# Designing a minibinder for the sulfur carrier ThiS

The target is ThiS from Bacteroidota, a small sulfur carrier protein of thiamine biosynthesis. The site considered here spans parts of its strands and neighboring loops.

Target sequence: MNITLNNEPLTVDGESITVEKLLELKRYTFRMRTVKINGRMVDRDRYGEEVIQEGDSVQVIYLMSGG

Starting binder, 94 residues: GEDAKLKKLFIEYLESGELDKFLDEVAKKYPNLIKDKKKQSKAFKKAAKKMKKRPLSPEELVKLVIKAFLKFNKEVPVDVIDNLYQKVEAKKNQ

A model of the two together, with the target as the first chain:
Amino acid sequence: MNITLNNEPLTVDGESITVEKLLELKRYTFRMRTVKINGRMVDRDRYGEEVIQEGDSVQVIYLMSGG
Amino acid sequence: GEDAKLKKLFIEYLESGELDKFLDEVAKKYPNLIKDKKKQSKAFKKAAKKMKKRPLSPEELVKLVIKAFLKFNKEVPVDVIDNLYQKVEAKKNQ
């Protein structure tokens, strides 16, 4: 499937991926990041449940407000 | 220890000409993130001065860098911060 990650196209194997698996694939160094899917914030306790699908826009960012 | 060594490398990187090259790379990928390179560079040099004041963990060092970005932006992409951290760590081999 094809998604956008931080304004760059990304091709991911399969029809969907969870937020948790995407973060594992990308191996981001620090865990204090925030995830948005199509502008909607994803609660950290739902990373294993939230599914990213074809055409989704994903942002992984720091905000300082989320600790 | 390793934390003190990392702090010294962070300070050196943020005060060097390497910072200017890094900010050019960031502006290429995220044009709206580096609106005024000179002001952003000064914020990083201020962060380096704060790092000199006490012992800091790697996460505390990164928070100061994030804070310097967030002075001019509402958010900062994680790859920007992770890339900076990796470039600083690579200096251990020099």
């Amino acid at each position: 499937m094809n998604i956008t990650l931080n304004n760059e196209p990304l091709t991911v194997d399969g029809e969907s991926i969870t937020v948790e698996k995407l973060l594992e694939l990308k191996r981001y160094t620090f865990r204090m990041r925030t995830v948005k899917i199509n502008g909607r914030m994803v609660d950290r306790d739902r990373y294993g449940e939230e599914v990213i699908q074809e055409g989704d826009s994903v942002q992984v960012i720091y905000l300082m407000s989320g600790g | 220890g390793e934390d003190a060594k990392l702090k010294k490398l962070f300070i050196e990187y943020l005060e060097s000409g390497e910072l200017d090259k890094f900010l050019d790379e960031v502006a290429k990928k995220y044009p709206n993130l580096i609106k005024d390179k000179k002001k952003q560079s000064k914020a990083f040099k201020k962060a380096a001065k704060k790092m000199k004041k006490r012992p800091l963990s790697p996460e505390e060092l990164v928070k100061l860098v994030i804070k310097a970005f967030l002075k001019f932006n509402k958010e900062v992409p994680v790859d920007v911060i992770d890339n900076l951290y990796q470039k600083v760590e690579a200096k251990k081999n020099q």

All structures and outcomes here come from computation, and no affinity has been measured. Each step makes replacements in the working design, the best binder so far. The starting binder has no reliable placement on ThiS.

## Step 1

Problem: With no dependable contacts to go on, does Glu75→Lys/Gln86→His improve predicted affinity?

Solution: No, predicted affinity is poorer. The binder still finds no reliable position, so contacts cannot explain the decline.

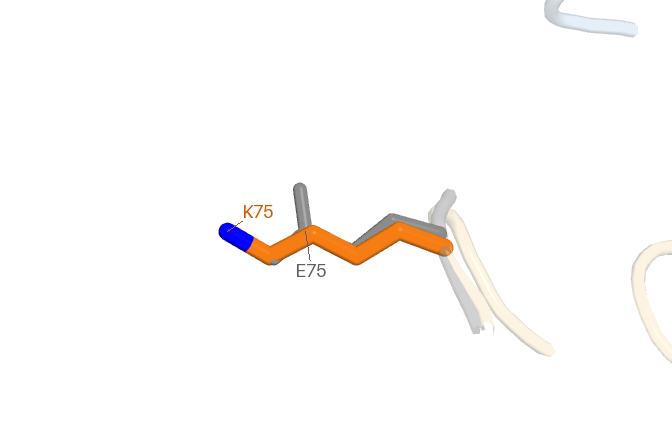
Glu75→Lys, with no target residue near enough to draw; close-ups show old side chains gray, new ones orange and target residues blue. Here and below, any dashes link polar atoms that lie close in one sampled model; the text goes by what most predictions agree on, which may be fewer bonds.

## Step 2

Problem: Neither Phe44 nor Leu70 has established contacts. What would you expect from Phe44→Leu/Leu70→Phe?

Solution: Expect stronger binding, and a credible complex. Phe70 lies against the target's Tyr62, Leu63 and Met64, while Leu44 makes no lasting contact. An aromatic ring plausibly suits that hydrophobic stretch, though neither replacement is tested alone. Both are kept.

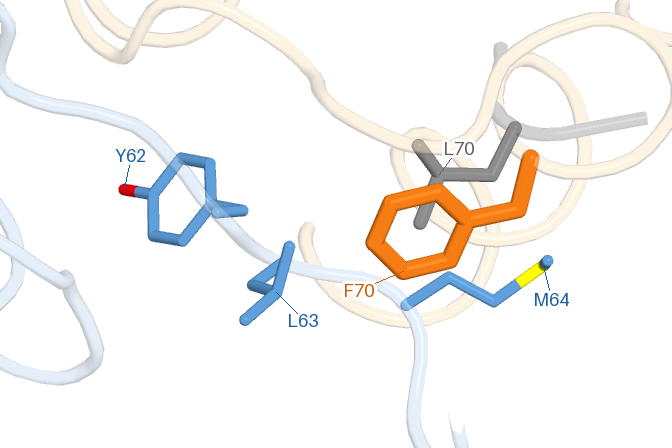
Leu70→Phe beside target Tyr62, Leu63 and Met64.

## Step 3

Problem: Ile66 rests on target Tyr62, and Pro77 grazes target Asn6, Val60 and Ile61. Claim: Ile66→Val/Pro77→Ser makes a better binder. Agree or disagree?

Solution: Disagree; it is predicted to bind far worse, with no reliable placement. Valine may leave a gap, or losing proline may loosen the binder's short strand.

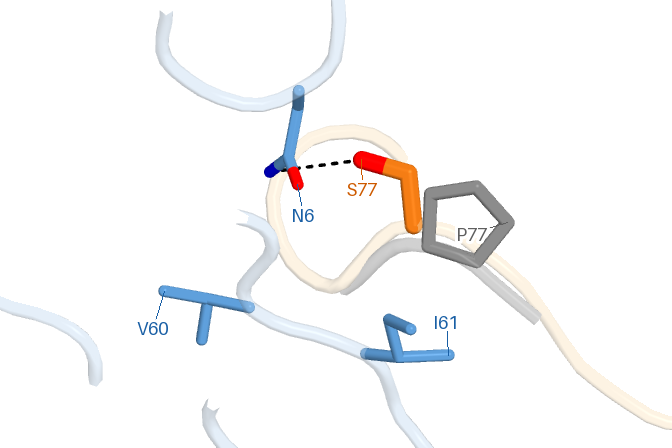
Pro77→Ser near target Asn6, Val60 and Ile61.

## Step 4

Problem: Tyr30 and Asp79 both touch and hydrogen-bond to target Asn6, Tyr30 through that residue's backbone. Tyr30 also meets target Asn7. Should Tyr30→Glu/Asp79→Ser improve the binder?

Solution: No, expect a steep decline. The modelled complex becomes uncertain, perhaps because both partners of Asn6 change together.

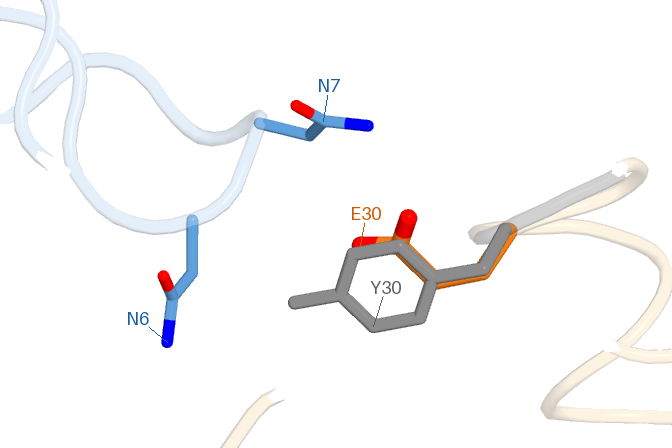
Tyr30→Glu with target Asn6 and Asn7.

## Step 5

Problem: Asp82 hydrogen-bonds to the side chain and backbone of target Thr29, while Glu89 has no stable partner. Does Asp82→Glu/Glu89→Ala give better affinity?

Solution: Yes, predicted affinity is far better. Glu82 keeps those bonds and adds packing against target Tyr28 and Thr29, and the binder's Val76 now meets target Tyr62. Glutamate's extra methylene probably helps it reach the loop, although Ala89 could contribute without touching the target. Both carry forward.

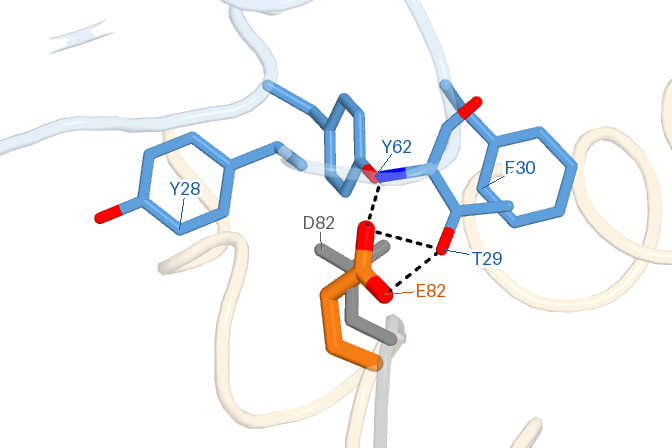
Asp82→Glu among target Tyr28, Thr29, Phe30 and Tyr62.

## Step 6

Problem: Leu19, in the binder's second helix, makes no consistent target contact. What would you expect from Leu19→Gly?

Solution: Expect weaker binding. Gly19 has no partner either, but the binder's Lys29 and Tyr30 lose their hydrogen bonds to the backbone of target Asn6, and Lys29 leaves target Glu8. New packing by Glu59 and Ile66 does not compensate. Glycine may destabilize the helix that positions Lys29 and Tyr30.

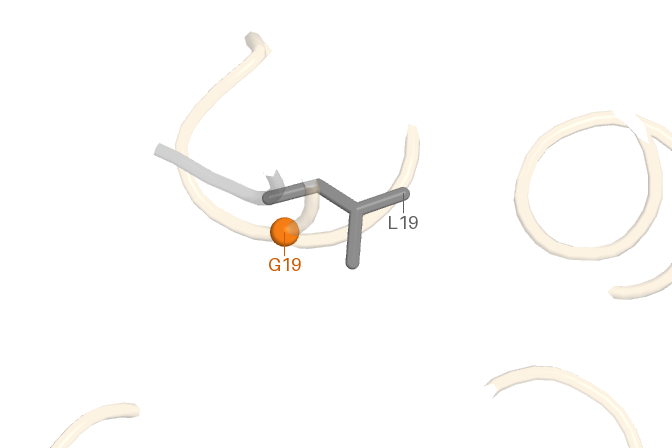
Leu19→Gly, with no target residue within drawing range.

## Step 7

Problem: Pro58 brushes target Phe30. Val78 nestles among target Tyr28, Val60, Ile61 and Tyr62, pairing backbones with Val60. Claim: Pro58→Phe/Val78→Tyr binds better. Do you agree?

Solution: Disagree; predicted binding is much worse, and no trustworthy arrangement emerges. Tyrosine is probably too large for valine's niche, though Phe58 may share the blame.

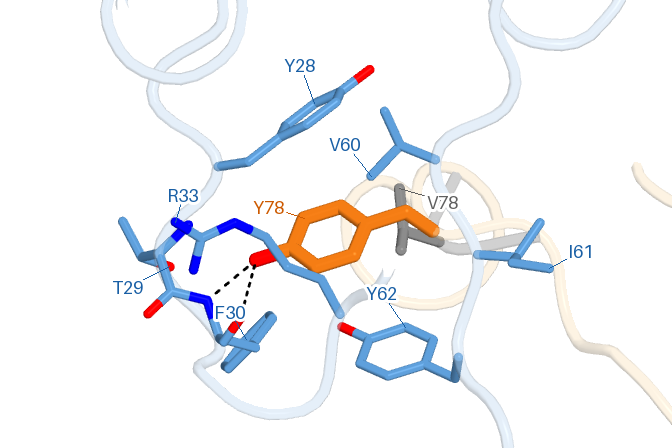
Val78→Tyr amid target residues including Tyr28, Val60, Ile61 and Tyr62.

## Step 8

Problem: Glu59, in the fourth helix, only skims target Phe30 and Met32. If we introduce Glu59→Leu, should the binder improve?

Solution: Yes, improvement is expected. Leu59 settles against both residues. This lone replacement suggests that their greasy surface prefers a hydrocarbon to a carboxylate, which is costly to strip of water. Leu59 joins the working design.

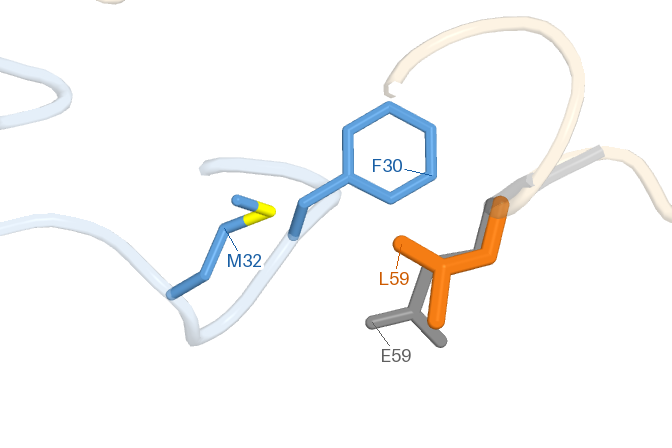
Glu59→Leu next to target Phe30 and Met32.

## Step 9

Problem: Pro77 lightly touches target Asn6, Val60 and Ile61, and Gln86 grazes target Thr29. Does Pro77→Leu/Gln86→Arg raise affinity?

Solution: No, predicted affinity is far poorer, and the binder loses its defined position. As in step 3, proline's backbone restraint may matter more than its contacts, but again a second replacement clouds the reading.

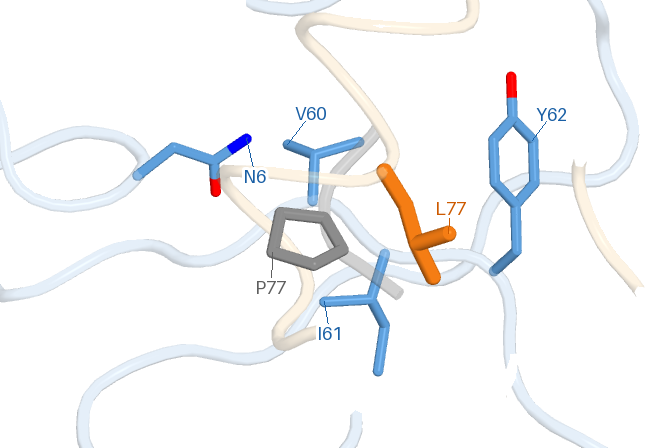
Pro77→Leu near target Asn6, Val60, Ile61 and Tyr62.

## Step 10

Problem: Glu75 forms a salt bridge with target Lys36 and lies on target Ile61 and Leu63. Val76 packs and pairs backbones with target Tyr62. What should follow from Glu75→Asp/Val76→Leu?

Solution: Expect much weaker binding, with no convincing complex. Aspartate may be too short to reach Lys36, and leucine favors strand geometry less than valine does.

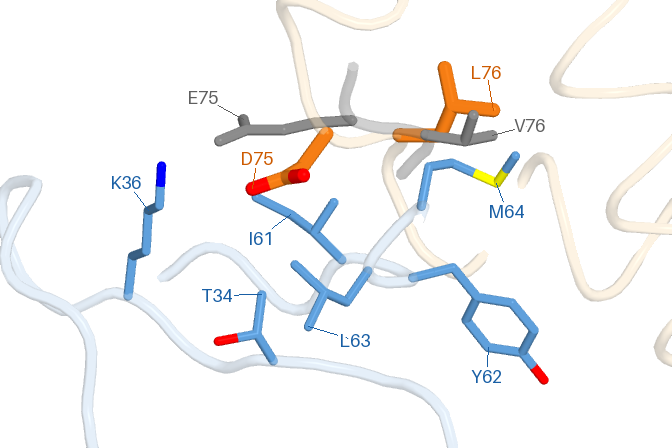
Glu75→Asp/Val76→Leu with target residues including Lys36, Ile61, Tyr62 and Leu63.

## Step 11

Problem: Lys74, just before the binder's strand, touches target Met64 and shares a backbone hydrogen bond with it. Claim: Lys74→Trp is a better binder. Agree or disagree?

Solution: Disagree; it binds far worse in the model. Trp74 preserves both interactions, so the contacts leave this drop unexplained.

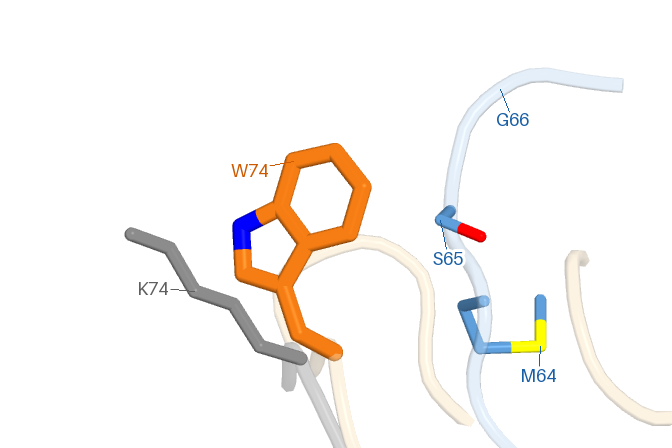
Lys74→Trp beside target Met64, Ser65 and Gly66.

## Step 12

Problem: Lys63 leans on target Met32, and Asp79 hydrogen-bonds to target Asn6. Should we expect Lys63→Gln/Asp79→Arg to help?

Solution: No, expect a large decline and an uncertain placement. Arginine's length and opposite charge may disrupt the Asn6 contact, though glutamine could also cover Met32 less well.

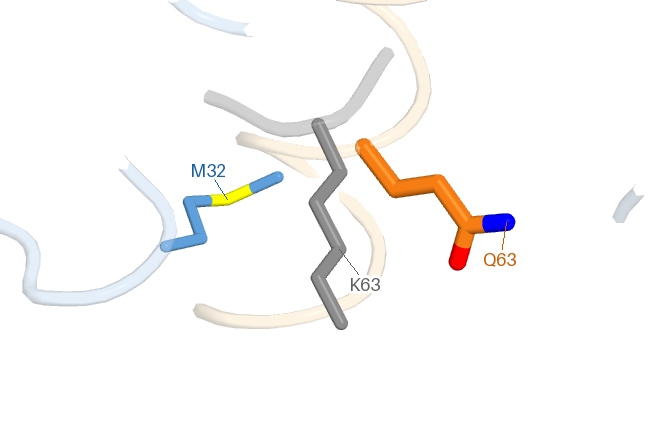
Lys63→Gln with target Met32.

## Step 13

Problem: Gly17, in the second helix, has no lasting target contact. Does Gly17→Lys give better affinity?

Solution: No, predicted affinity is about equal. Lys17 finds no partner, and the binder's Ile66 loses its contact with target Met32 at little apparent cost. Gly17 stays.

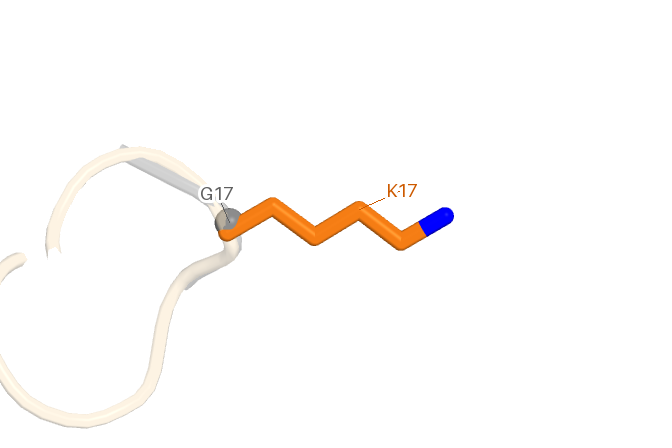
Gly17→Lys, with no target residue close enough to show.

## Step 14

Problem: Gln86 makes glancing contact with target Thr29. What would you expect from Gln86→Asn?

Solution: Expect roughly unchanged binding. The shorter amide no longer reliably reaches Thr29, suggesting that this contact contributes little. Gln86 stays.

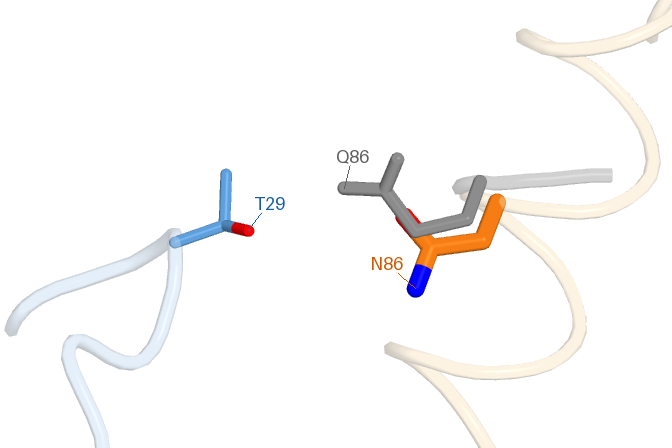
Gln86→Asn near target Thr29.

## Step 15

Problem: Neither Gly1, at the chain's start, nor Gln40, in the third helix, engages the target. Claim: Gly1→Ser/Gln40→Met binds better. Do you agree?

Solution: Agree, it is predicted to bind better. Neither new residue holds a target contact, and the binder's Ile66 slips off target Met32, so the interface does not account for the gain. Both are adopted.

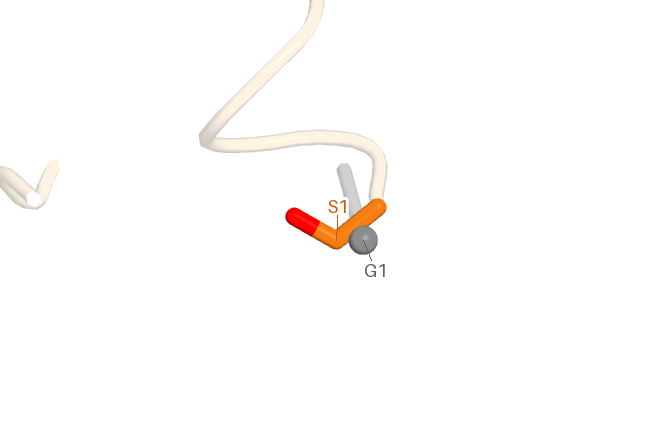
Gly1→Ser, with no target residue near enough to appear.

## Step 16

Problem: Asp79 touches and hydrogen-bonds to target Asn6, while Tyr85 rests on target Phe30. Should Asp79→Gly/Tyr85→Met improve the binder?

Solution: No, expect a sharp decline, with no dependable complex. Glycine has no side chain to offer Asn6, and methionine gives up an aromatic pairing; either could be responsible.

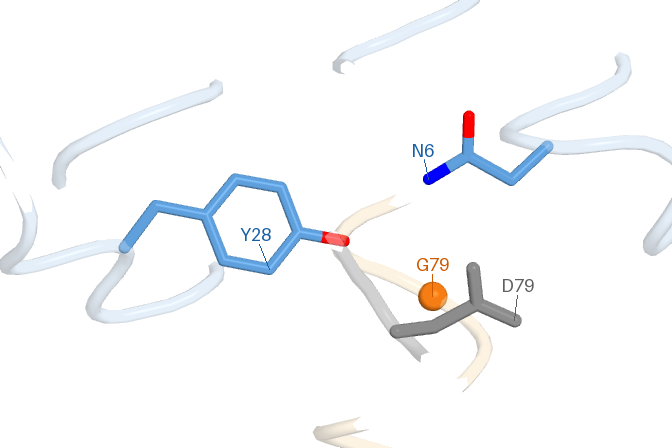
Asp79→Gly near target Asn6 and Tyr28.

## Step 17

Problem: Val62 contacts target Phe30, while Glu75 bridges to target Lys36 and touches target Ile61. Does Val62→Leu/Glu75→Tyr give better affinity?

Solution: No, predicted affinity is much poorer. Leu62 still meets Phe30, but the binder's Tyr85 no longer does. Tyr75 lies on target Ile61 and Leu63 without the salt bridge. Lost charge pairing and crowding around Phe30 are both plausible causes.

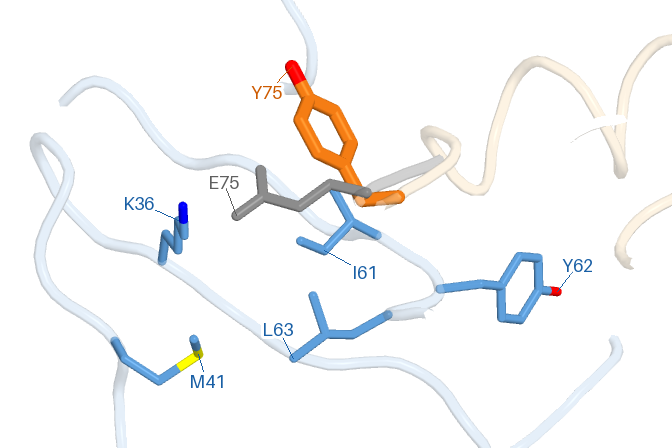
Glu75→Tyr among target Lys36, Met41, Ile61, Tyr62 and Leu63.

## Step 18

Problem: Glu75 pairs with target Lys36 and touches target Ile61; Val76 holds target Tyr62 by backbone and side chain. What would you expect from Glu75→Ile/Val76→Ile?

Solution: Expect weaker binding. Ile76 keeps valine's interactions, and Ile75 covers target Ile61 and Leu63, but the salt bridge disappears. The binder's Lys29 also loses hydrogen bonds to target Asn6 and Asn7. Gains at target Phe30 and Met32 apparently cannot offset these polar losses.

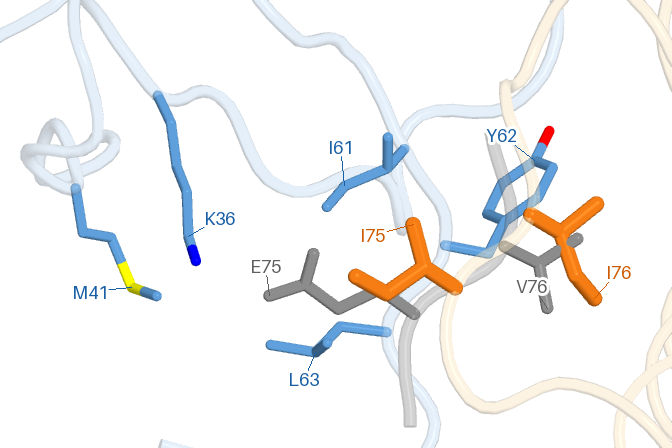
Glu75→Ile/Val76→Ile among target Lys36, Met41, Ile61, Tyr62 and Leu63.

## What ThiS wants from a binder

The best design comes from step 15 and carries Gly1→Ser/Gln40→Met/Phe44→Leu/Glu59→Leu/Leu70→Phe/Asp82→Glu/Glu89→Ala. It has a confidently modelled interface and is predicted to bind far better than the start.

Final sequence: SEDAKLKKLFIEYLESGELDKFLDEVAKKYPNLIKDKKKMSKALKKAAKKMKKRPLSPLELVKLVIKAFFKFNKEVPVDVIENLYQKVAAKKNQ

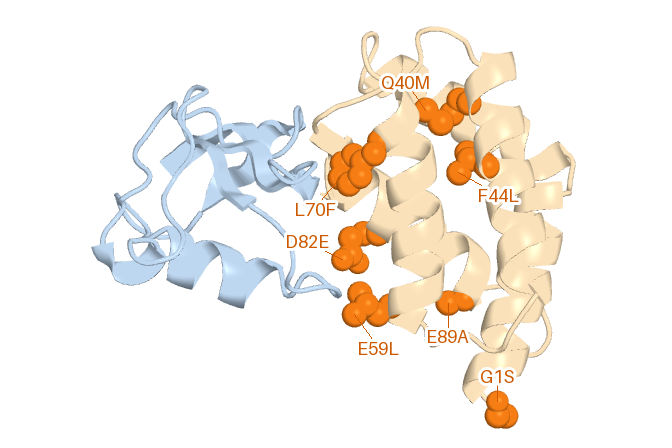
The final complex, with the target pale blue, the binder pale orange and side chains that differ from the start as orange spheres.

The predictions favor a short extended segment in which the binder's Lys74, Val76 and Val78 pair backbones with the target's Met64, Tyr62 and Val60. Compact, branched side chains appear to suit positions 76 and 78, with proline between them.

They also favor nonpolar cover around that segment. The binder's Leu59, Val62, Tyr85 and Lys63, presumably through its hydrocarbon stem, cover the target's Phe30 and Met32. Its Ile66, Phe70 and Ile81 gather around target Tyr62.

Polar partners complete the modelled interface: a long acid at 75 for target Lys36, another at 82 for target Thr29, and the binder's Lys29, Tyr30 and Asp79 around target Asn6, with Lys29 also pairing with target Glu8.

The predictions argue against tryptophan at 74 and glycine at 19. They also discourage bulk at 78 and replacing Glu75, Pro77 or Asp79, although those lessons rest on paired replacements.